# Mutating a minibinder against ribosomal protein bS6

The starting design is a 92-residue minibinder that sets four strands and a helix against its target, small ribosomal subunit protein bS6 from a Spirochaetota bacterium.

Target: MNKYELIVILRPSDKLESLKEKVREILKKNQVVIESDDPWGIRSLAYTIDRANDGYYEYFIAQINPTAVSNIIAEFRLQPDILRYLFVKLPTLSKTA

Starting design: NKEELKRLRKEVRKHLRRLGRELESGKIKEEKVVFLQISEGVNVLLKLDKNGNLRIQLAKEDFSIIVEAKSKSVKDMEKAAEDFEELYAEAQ

In silico complex, binder last:
Amino acid sequence: MNKYELIVILRPSDKLESLKEKVREILKKNQVVIESDDPWGIRSLAYTIDRANDGYYEYFIAQINPTAVSNIIAEFRLQPDILRYLFVKLPTLSKTA
Amino acid sequence: NKEELKRLRKEVRKHLRRLGRELESGKIKEEKVVFLQISEGVNVLLKLDKNGNLRIQLAKEDFSIIVEAKSKSVKDMEKAAEDFEELYAEAQ
């Protein structure tokens, strides 16, 4: 298990709540332990993604087995309304100024 | 990969300069988040609040990078971009 920051960007539609549940189902299926969950909410996208000008951002701190990350990504790709995702493994290369 | 580094440098600096100009002019009223897909499997997220707290995050298959800085200007954004690019080069 490694600590990750996971950011998931979802299409803001009337199916958003069921998609949030699907994301959590995928994480649970892969034995992810969510340590914190911070909904950043709907934000403008810098670029249009699949005809979306806005995205719903969810931020997780989670324990994820690194061998499961590829399967989580594969499952996310099966969901067209999951627009983007970012897995940042911690500790990372970092600098604070 | 030199093409990836060139694209990363170009895109990240472009958006950081824009955010810096917005910050200098007082146009940052709420937290700004910018997601950049540099290439397949290489993603960058920029986060800036109205107080100038900047975070640059990169996720790539083999490594991740975080740069955090307090910024008041475009010049501060360019310094953060340099720090980020140096860490990216070290990870190669």

All structures and binding outcomes here come from computation, and none has been measured.

The binder's first three strands cover target strand residues including Ile7, Ile9, Trp40, Tyr57 and Leu86, with salt bridges to Glu5 and Arg43. Its fourth strand pairs backbone to backbone with the target's Leu93, Lys95 and Ala97. Each mutant is compared with its parent, the best design so far.

## Val33Ala

The binder's Val33 rests against target Trp40 and Tyr57. What happens when it shrinks to alanine?

Predicted affinity is lower, and the mutant has no reliable placement on the target. Valine's two methyl groups probably fill space beside the rings that alanine leaves empty.

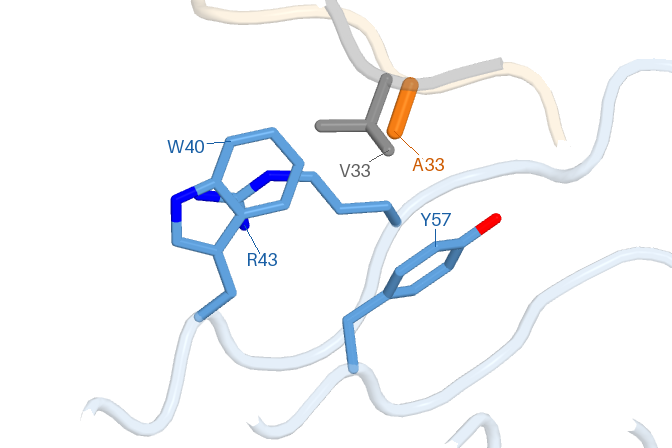
Val33Ala near target Trp40, Arg43 and Tyr57, with the old side chain gray, the new one orange and target residues blue. Each close-up shows one of several predicted models, with close polar atoms joined by dashes; the discussion ignores those that don't recur across predictions.

## Gln37Trp + Lys47Trp

In the binder, Gln37 hydrogen-bonds to target Arg84, and Lys47 lies against target Trp40. How do two tryptophans fare?

The pair is predicted to be harmful, leaving the binding arrangement uncertain. Rigid rings may not fit where flexible chains did, though either mutation could be responsible.

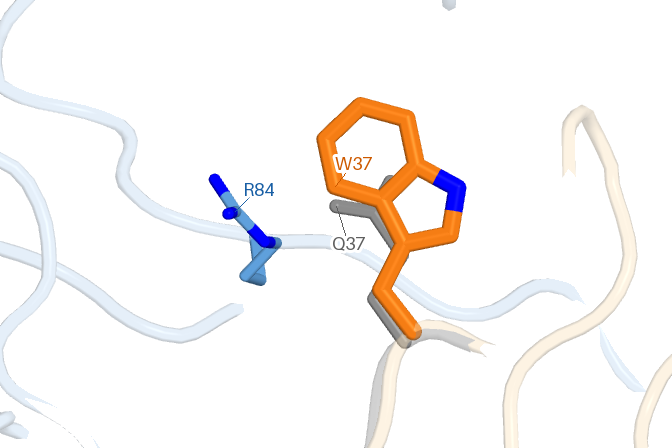
Gln37Trp with target Arg84.

## Ser64Thr

Binder Ser64 touches target Val88 and hydrogen-bonds to the backbone of Lys89, while its own backbone bonds to Thr92 and Leu93. What does an added methyl do?

It is expected to hurt, and no convincing complex emerges. Threonine keeps the hydroxyl, so its branch may crowd this closely bonded spot.

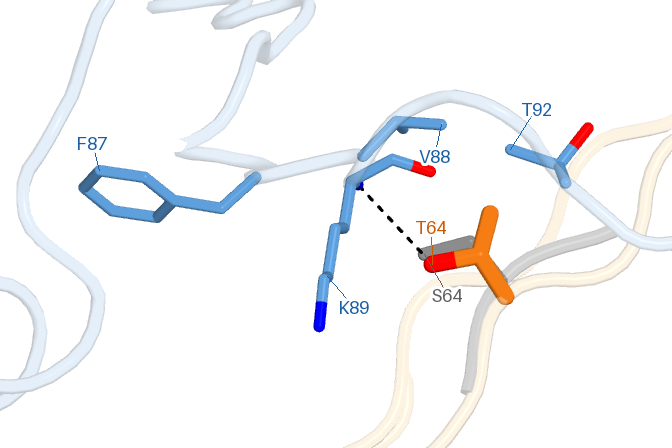
Ser64Thr among target Phe87, Val88, Lys89 and Thr92.

## Ala69Gln

The binder's Ala69 only grazes target Ala97. What comes of a longer, polar side chain?

Predicted affinity is about the same, so the parent stays. Glutamine also just brushes Ala97, apparently finding no partner for its amide.

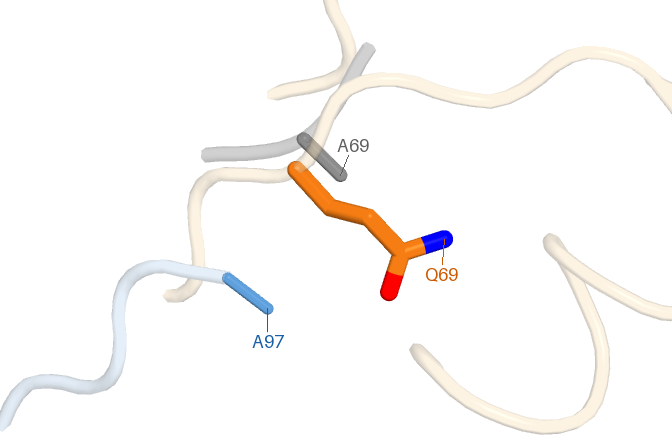
Ala69Gln beside target Ala97.

## Ala69Gly

What if binder Ala69, with its faint contact to target Ala97, becomes glycine?

This is predicted to be tolerated, without gain, and alanine is kept. The faint contact persists. With both larger and smaller residues accepted, this side chain seems to contribute little.

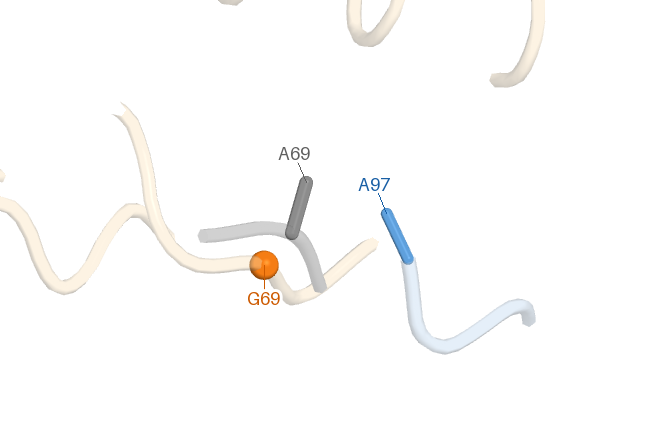
Ala69Gly beside target Ala97.

## Leu58Ile

Binder Leu58, in the third strand, scarcely reaches target Val88. How does its isomer compare?

Isoleucine is computed to be unfavorable, with no dependable docked structure. The target contacts do not explain this; moving the branch may disturb the binder's own packing.

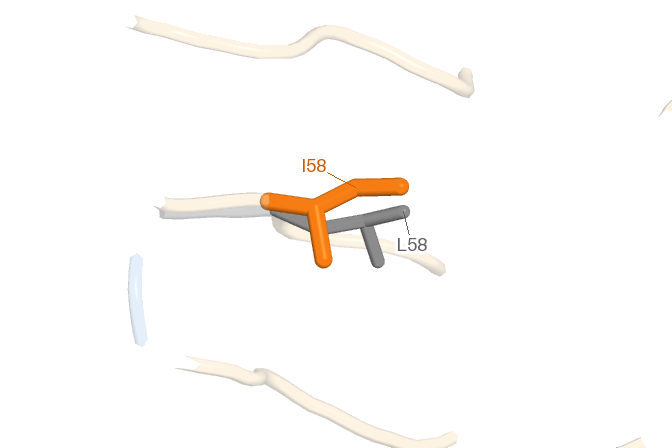
Leu58Ile, with no target residue close enough to be drawn.

## Leu36Ala

The binder's Leu36 makes glancing contact with target Tyr47. What follows from trimming it?

The mutation is predicted to be damaging, and the binder's position becomes unclear. So small a contact hardly accounts for that. Leucine may instead support the first strand, whose neighboring residues engage the target.

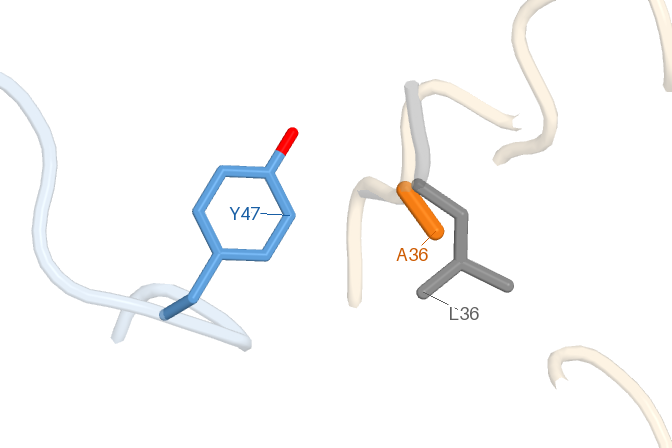
Leu36Ala near target Tyr47.

## Val33Gln + Arg55Phe

Binder Val33 contacts target Trp40 and Tyr57, and binder Arg55 forms a salt bridge with target Glu5. What is the effect of making the first polar and the second aromatic?

Predicted affinity falls, and no trustworthy complex is found. Glutamine may suit the rings poorly, and phenylalanine cannot form the salt bridge, but their effects cannot be separated.

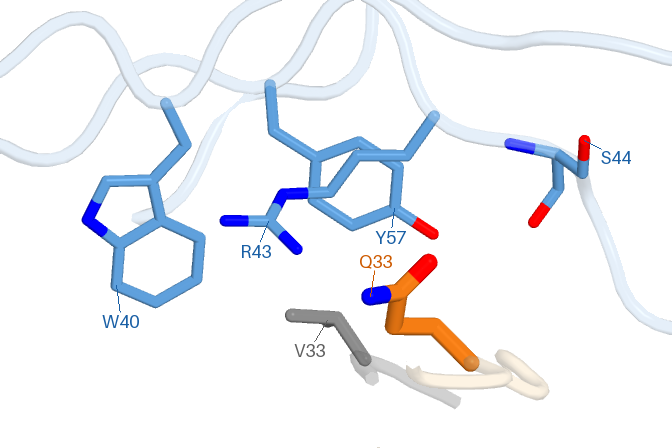
Val33Gln with target Trp40, Arg43, Ser44 and Tyr57.

## Glu30Asp + Glu31Met

The binder's loop residue Glu30 has no lasting target contact, while its Glu31 holds target Arg43 through a salt bridge and a backbone hydrogen bond. How do aspartate and methionine do here?

Predicted affinity is much higher, and this mutant becomes the parent. Asp30 takes over the salt bridge. Met31 keeps the backbone bond and lies against target Trp40 and Arg43. Elsewhere, binder Glu68 gains a hydrogen bond to target Thr96, and binder Ser64 loses its bond to target Lys89.

The pair probably works by adding nonpolar contact while preserving the charge pairing, though neither mutation is tested alone.

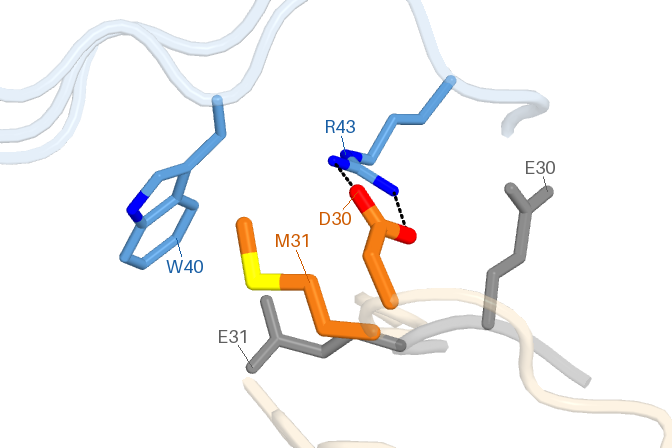
Glu30Asp + Glu31Met with target Trp40 and Arg43.

## Ala59Gly + Ile66Val

Binder Ala59 sits against target Leu86. Binder Ile66 contacts target Val88 and Thr92 and pairs its backbone with Leu93 and Lys95. What if each loses a carbon?

The pair is predicted to be harmless but no better, and is not kept. Gly59 only skims target Leu86, Phe87 and Val88. Val66 loses Val88 but retains Thr92 and the backbone pairing. Small gains elsewhere, such as binder Phe35 reaching target Tyr85, may offset the losses.

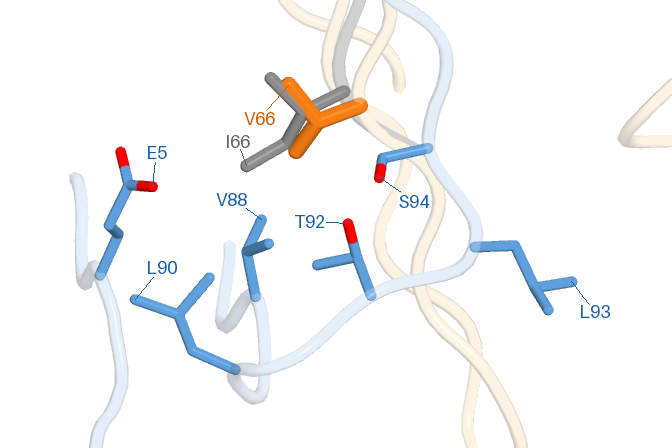
Ile66Val near target Val88, Thr92 and Leu93.

## Met31Asp + Phe35Ala

Binder Met31 lies against target Trp40 and Arg43, and binder Phe35 against target Ile9, Arg84 and Leu86. Where do aspartate and alanine leave the design?

Predicted affinity is far lower, with no credible binding mode. Two large nonpolar side chains disappear together, which likely strips away packing at both sites; the share of each is unknown.

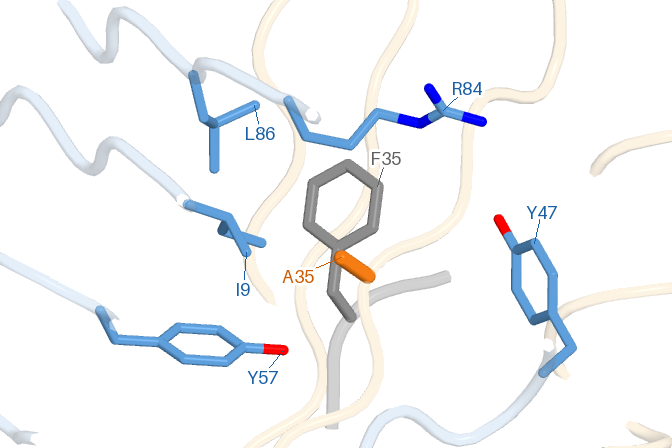
Phe35Ala among target Ile9, Tyr47, Tyr57, Arg84 and Leu86.

## Phe35Tyr

The ring of binder Phe35 meets target Ile9, Arg84 and Leu86. What does adding a hydroxyl change?

Tyrosine is predicted to be advantageous and is carried forward. It keeps those contacts, reaches the target's loop residues Tyr47 and Ile49, and hydrogen-bonds to Arg84. The wider contact and polar anchor likely outweigh the hydrogen bonds to target Thr92 lost by the backbones of binder Ser64 and Ile65.

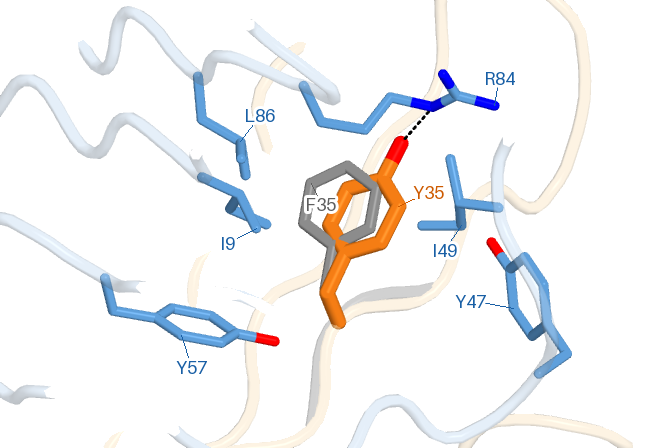
Phe35Tyr among target Ile9, Tyr47, Ile49, Arg84 and Leu86.

## Tyr35Ile

Binder Tyr35 touches target Ile9, Tyr47, Ile49, Arg84 and Leu86, and hydrogen-bonds to Arg84. How does a branched aliphatic residue compare?

It is expected to hurt greatly, and the complex is no longer well defined. Phenylalanine serves here without a hydroxyl, so the missing hydrogen bond is unlikely to be the whole cause. The site seems to need a ring's reach and flat shape.

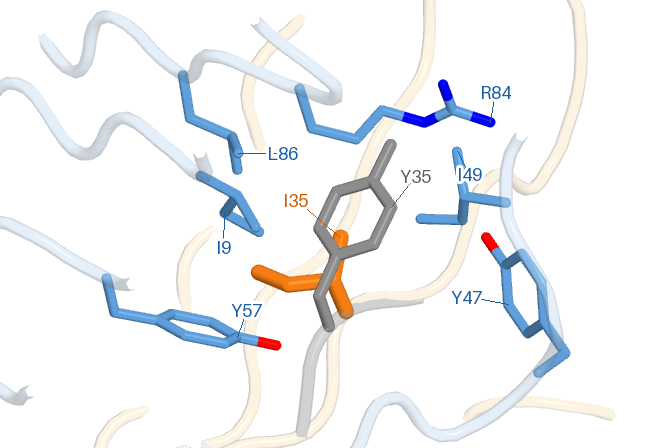
Tyr35Ile among target Ile9, Tyr47, Ile49, Arg84 and Leu86.

## Tyr35Leu + Leu36Phe

Binder Tyr35 fills that same site, while binder Leu36 lightly brushes target Ala46 and Tyr47. What results when the ring moves one position along?

This is computed to be strongly unfavorable, and the mutant cannot be placed with confidence. Neighboring strand residues point opposite ways, so Phe36 probably cannot replace the lost ring. It may also do harm of its own.

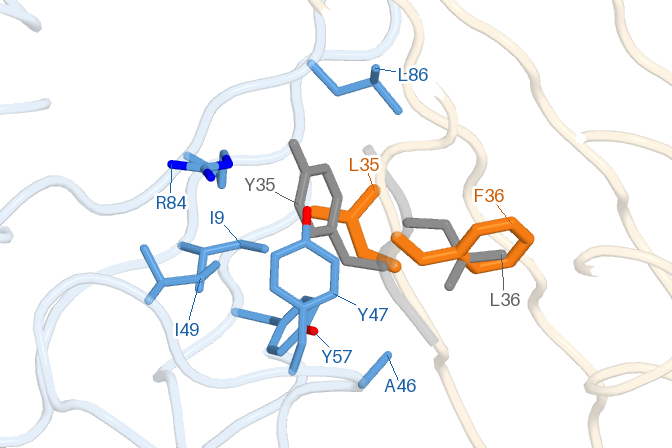
Tyr35Leu + Leu36Phe with target Ile9, Ala46, Tyr47, Ile49, Arg84 and Leu86.

## Lys79Asp

Lys79, on the binder's second helix, lies near the like-charged target Lys95. What does reversing its charge do?

Predicted affinity is essentially unchanged, and the parent is retained. Asp79 makes no persistent target contact. Any repulsion was probably weak, and binder Asp83 already pairs with Lys95.

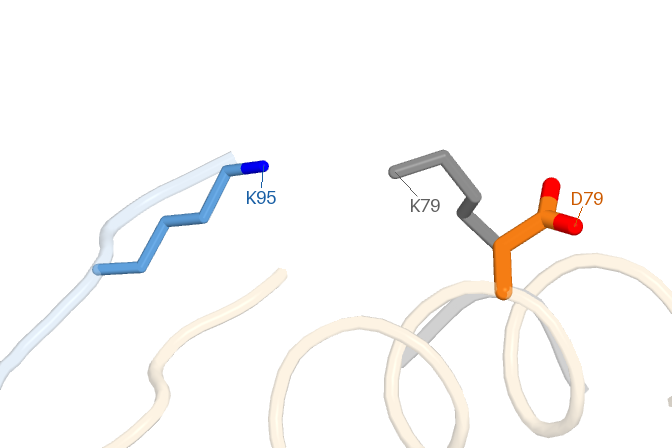
Lys79Asp with target Lys95.

## Gln57Leu

Binder Gln57 hydrogen-bonds to target Glu5. How does a nonpolar residue of similar size fare?

Leucine is predicted to be helpful, and it is kept. It gives up the hydrogen bond and nestles against target Val88. Burying nonpolar surface plausibly pays more here, especially since binder Arg55 still forms its salt bridge with Glu5.

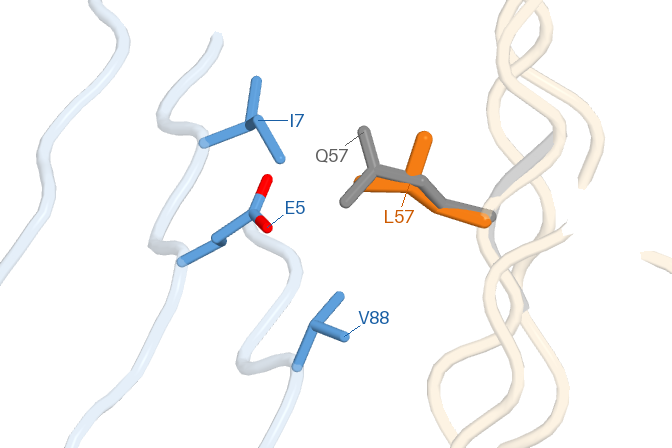
Gln57Leu with target Glu5, Ile7 and Val88.

## The best design

The best design carries Glu30Asp + Glu31Met + Phe35Tyr + Gln57Leu. Its interface is confidently modelled, and its predicted affinity is far higher than the starting design's.

Final design: NKEELKRLRKEVRKHLRRLGRELESGKIKDMKVVYLQISEGVNVLLKLDKNGNLRILLAKEDFSIIVEAKSKSVKDMEKAAEDFEELYAEAQ

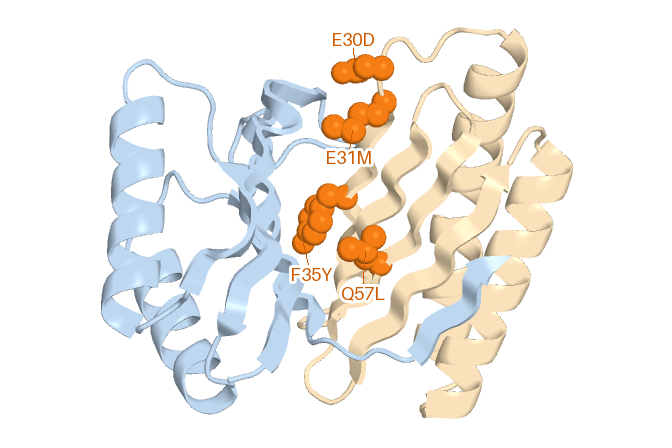
The whole final complex, with the target pale blue, the binder pale orange and side chains that differ from the start as orange spheres.

## What this target wants

The predictions favor an aromatic ring at binder position 35, with tyrosine the best tried, against target Ile9, Tyr47, Ile49, Arg84 and Leu86. They also favor nonpolar side chains over the target's strands: binder Met31 and Val33 on Trp40, and binder Leu57 on Val88.

The favored design pairs binder Asp30, Arg55 and Asp83 with target Arg43, Glu5 and Lys95, respectively, although none of these bridges is tested alone. Its fourth strand keeps backbone pairing with the target, with a small serine preferred to threonine at binder position 64. Binder positions 69 and 79 appear permissive.

The predictions argue against removing the ring at binder position 35, shrinking Val33, or introducing tryptophans at 37 and 47 together. They also favor leaving the binder's Leu36 and Leu58 in place, despite how little of the target those residues touch.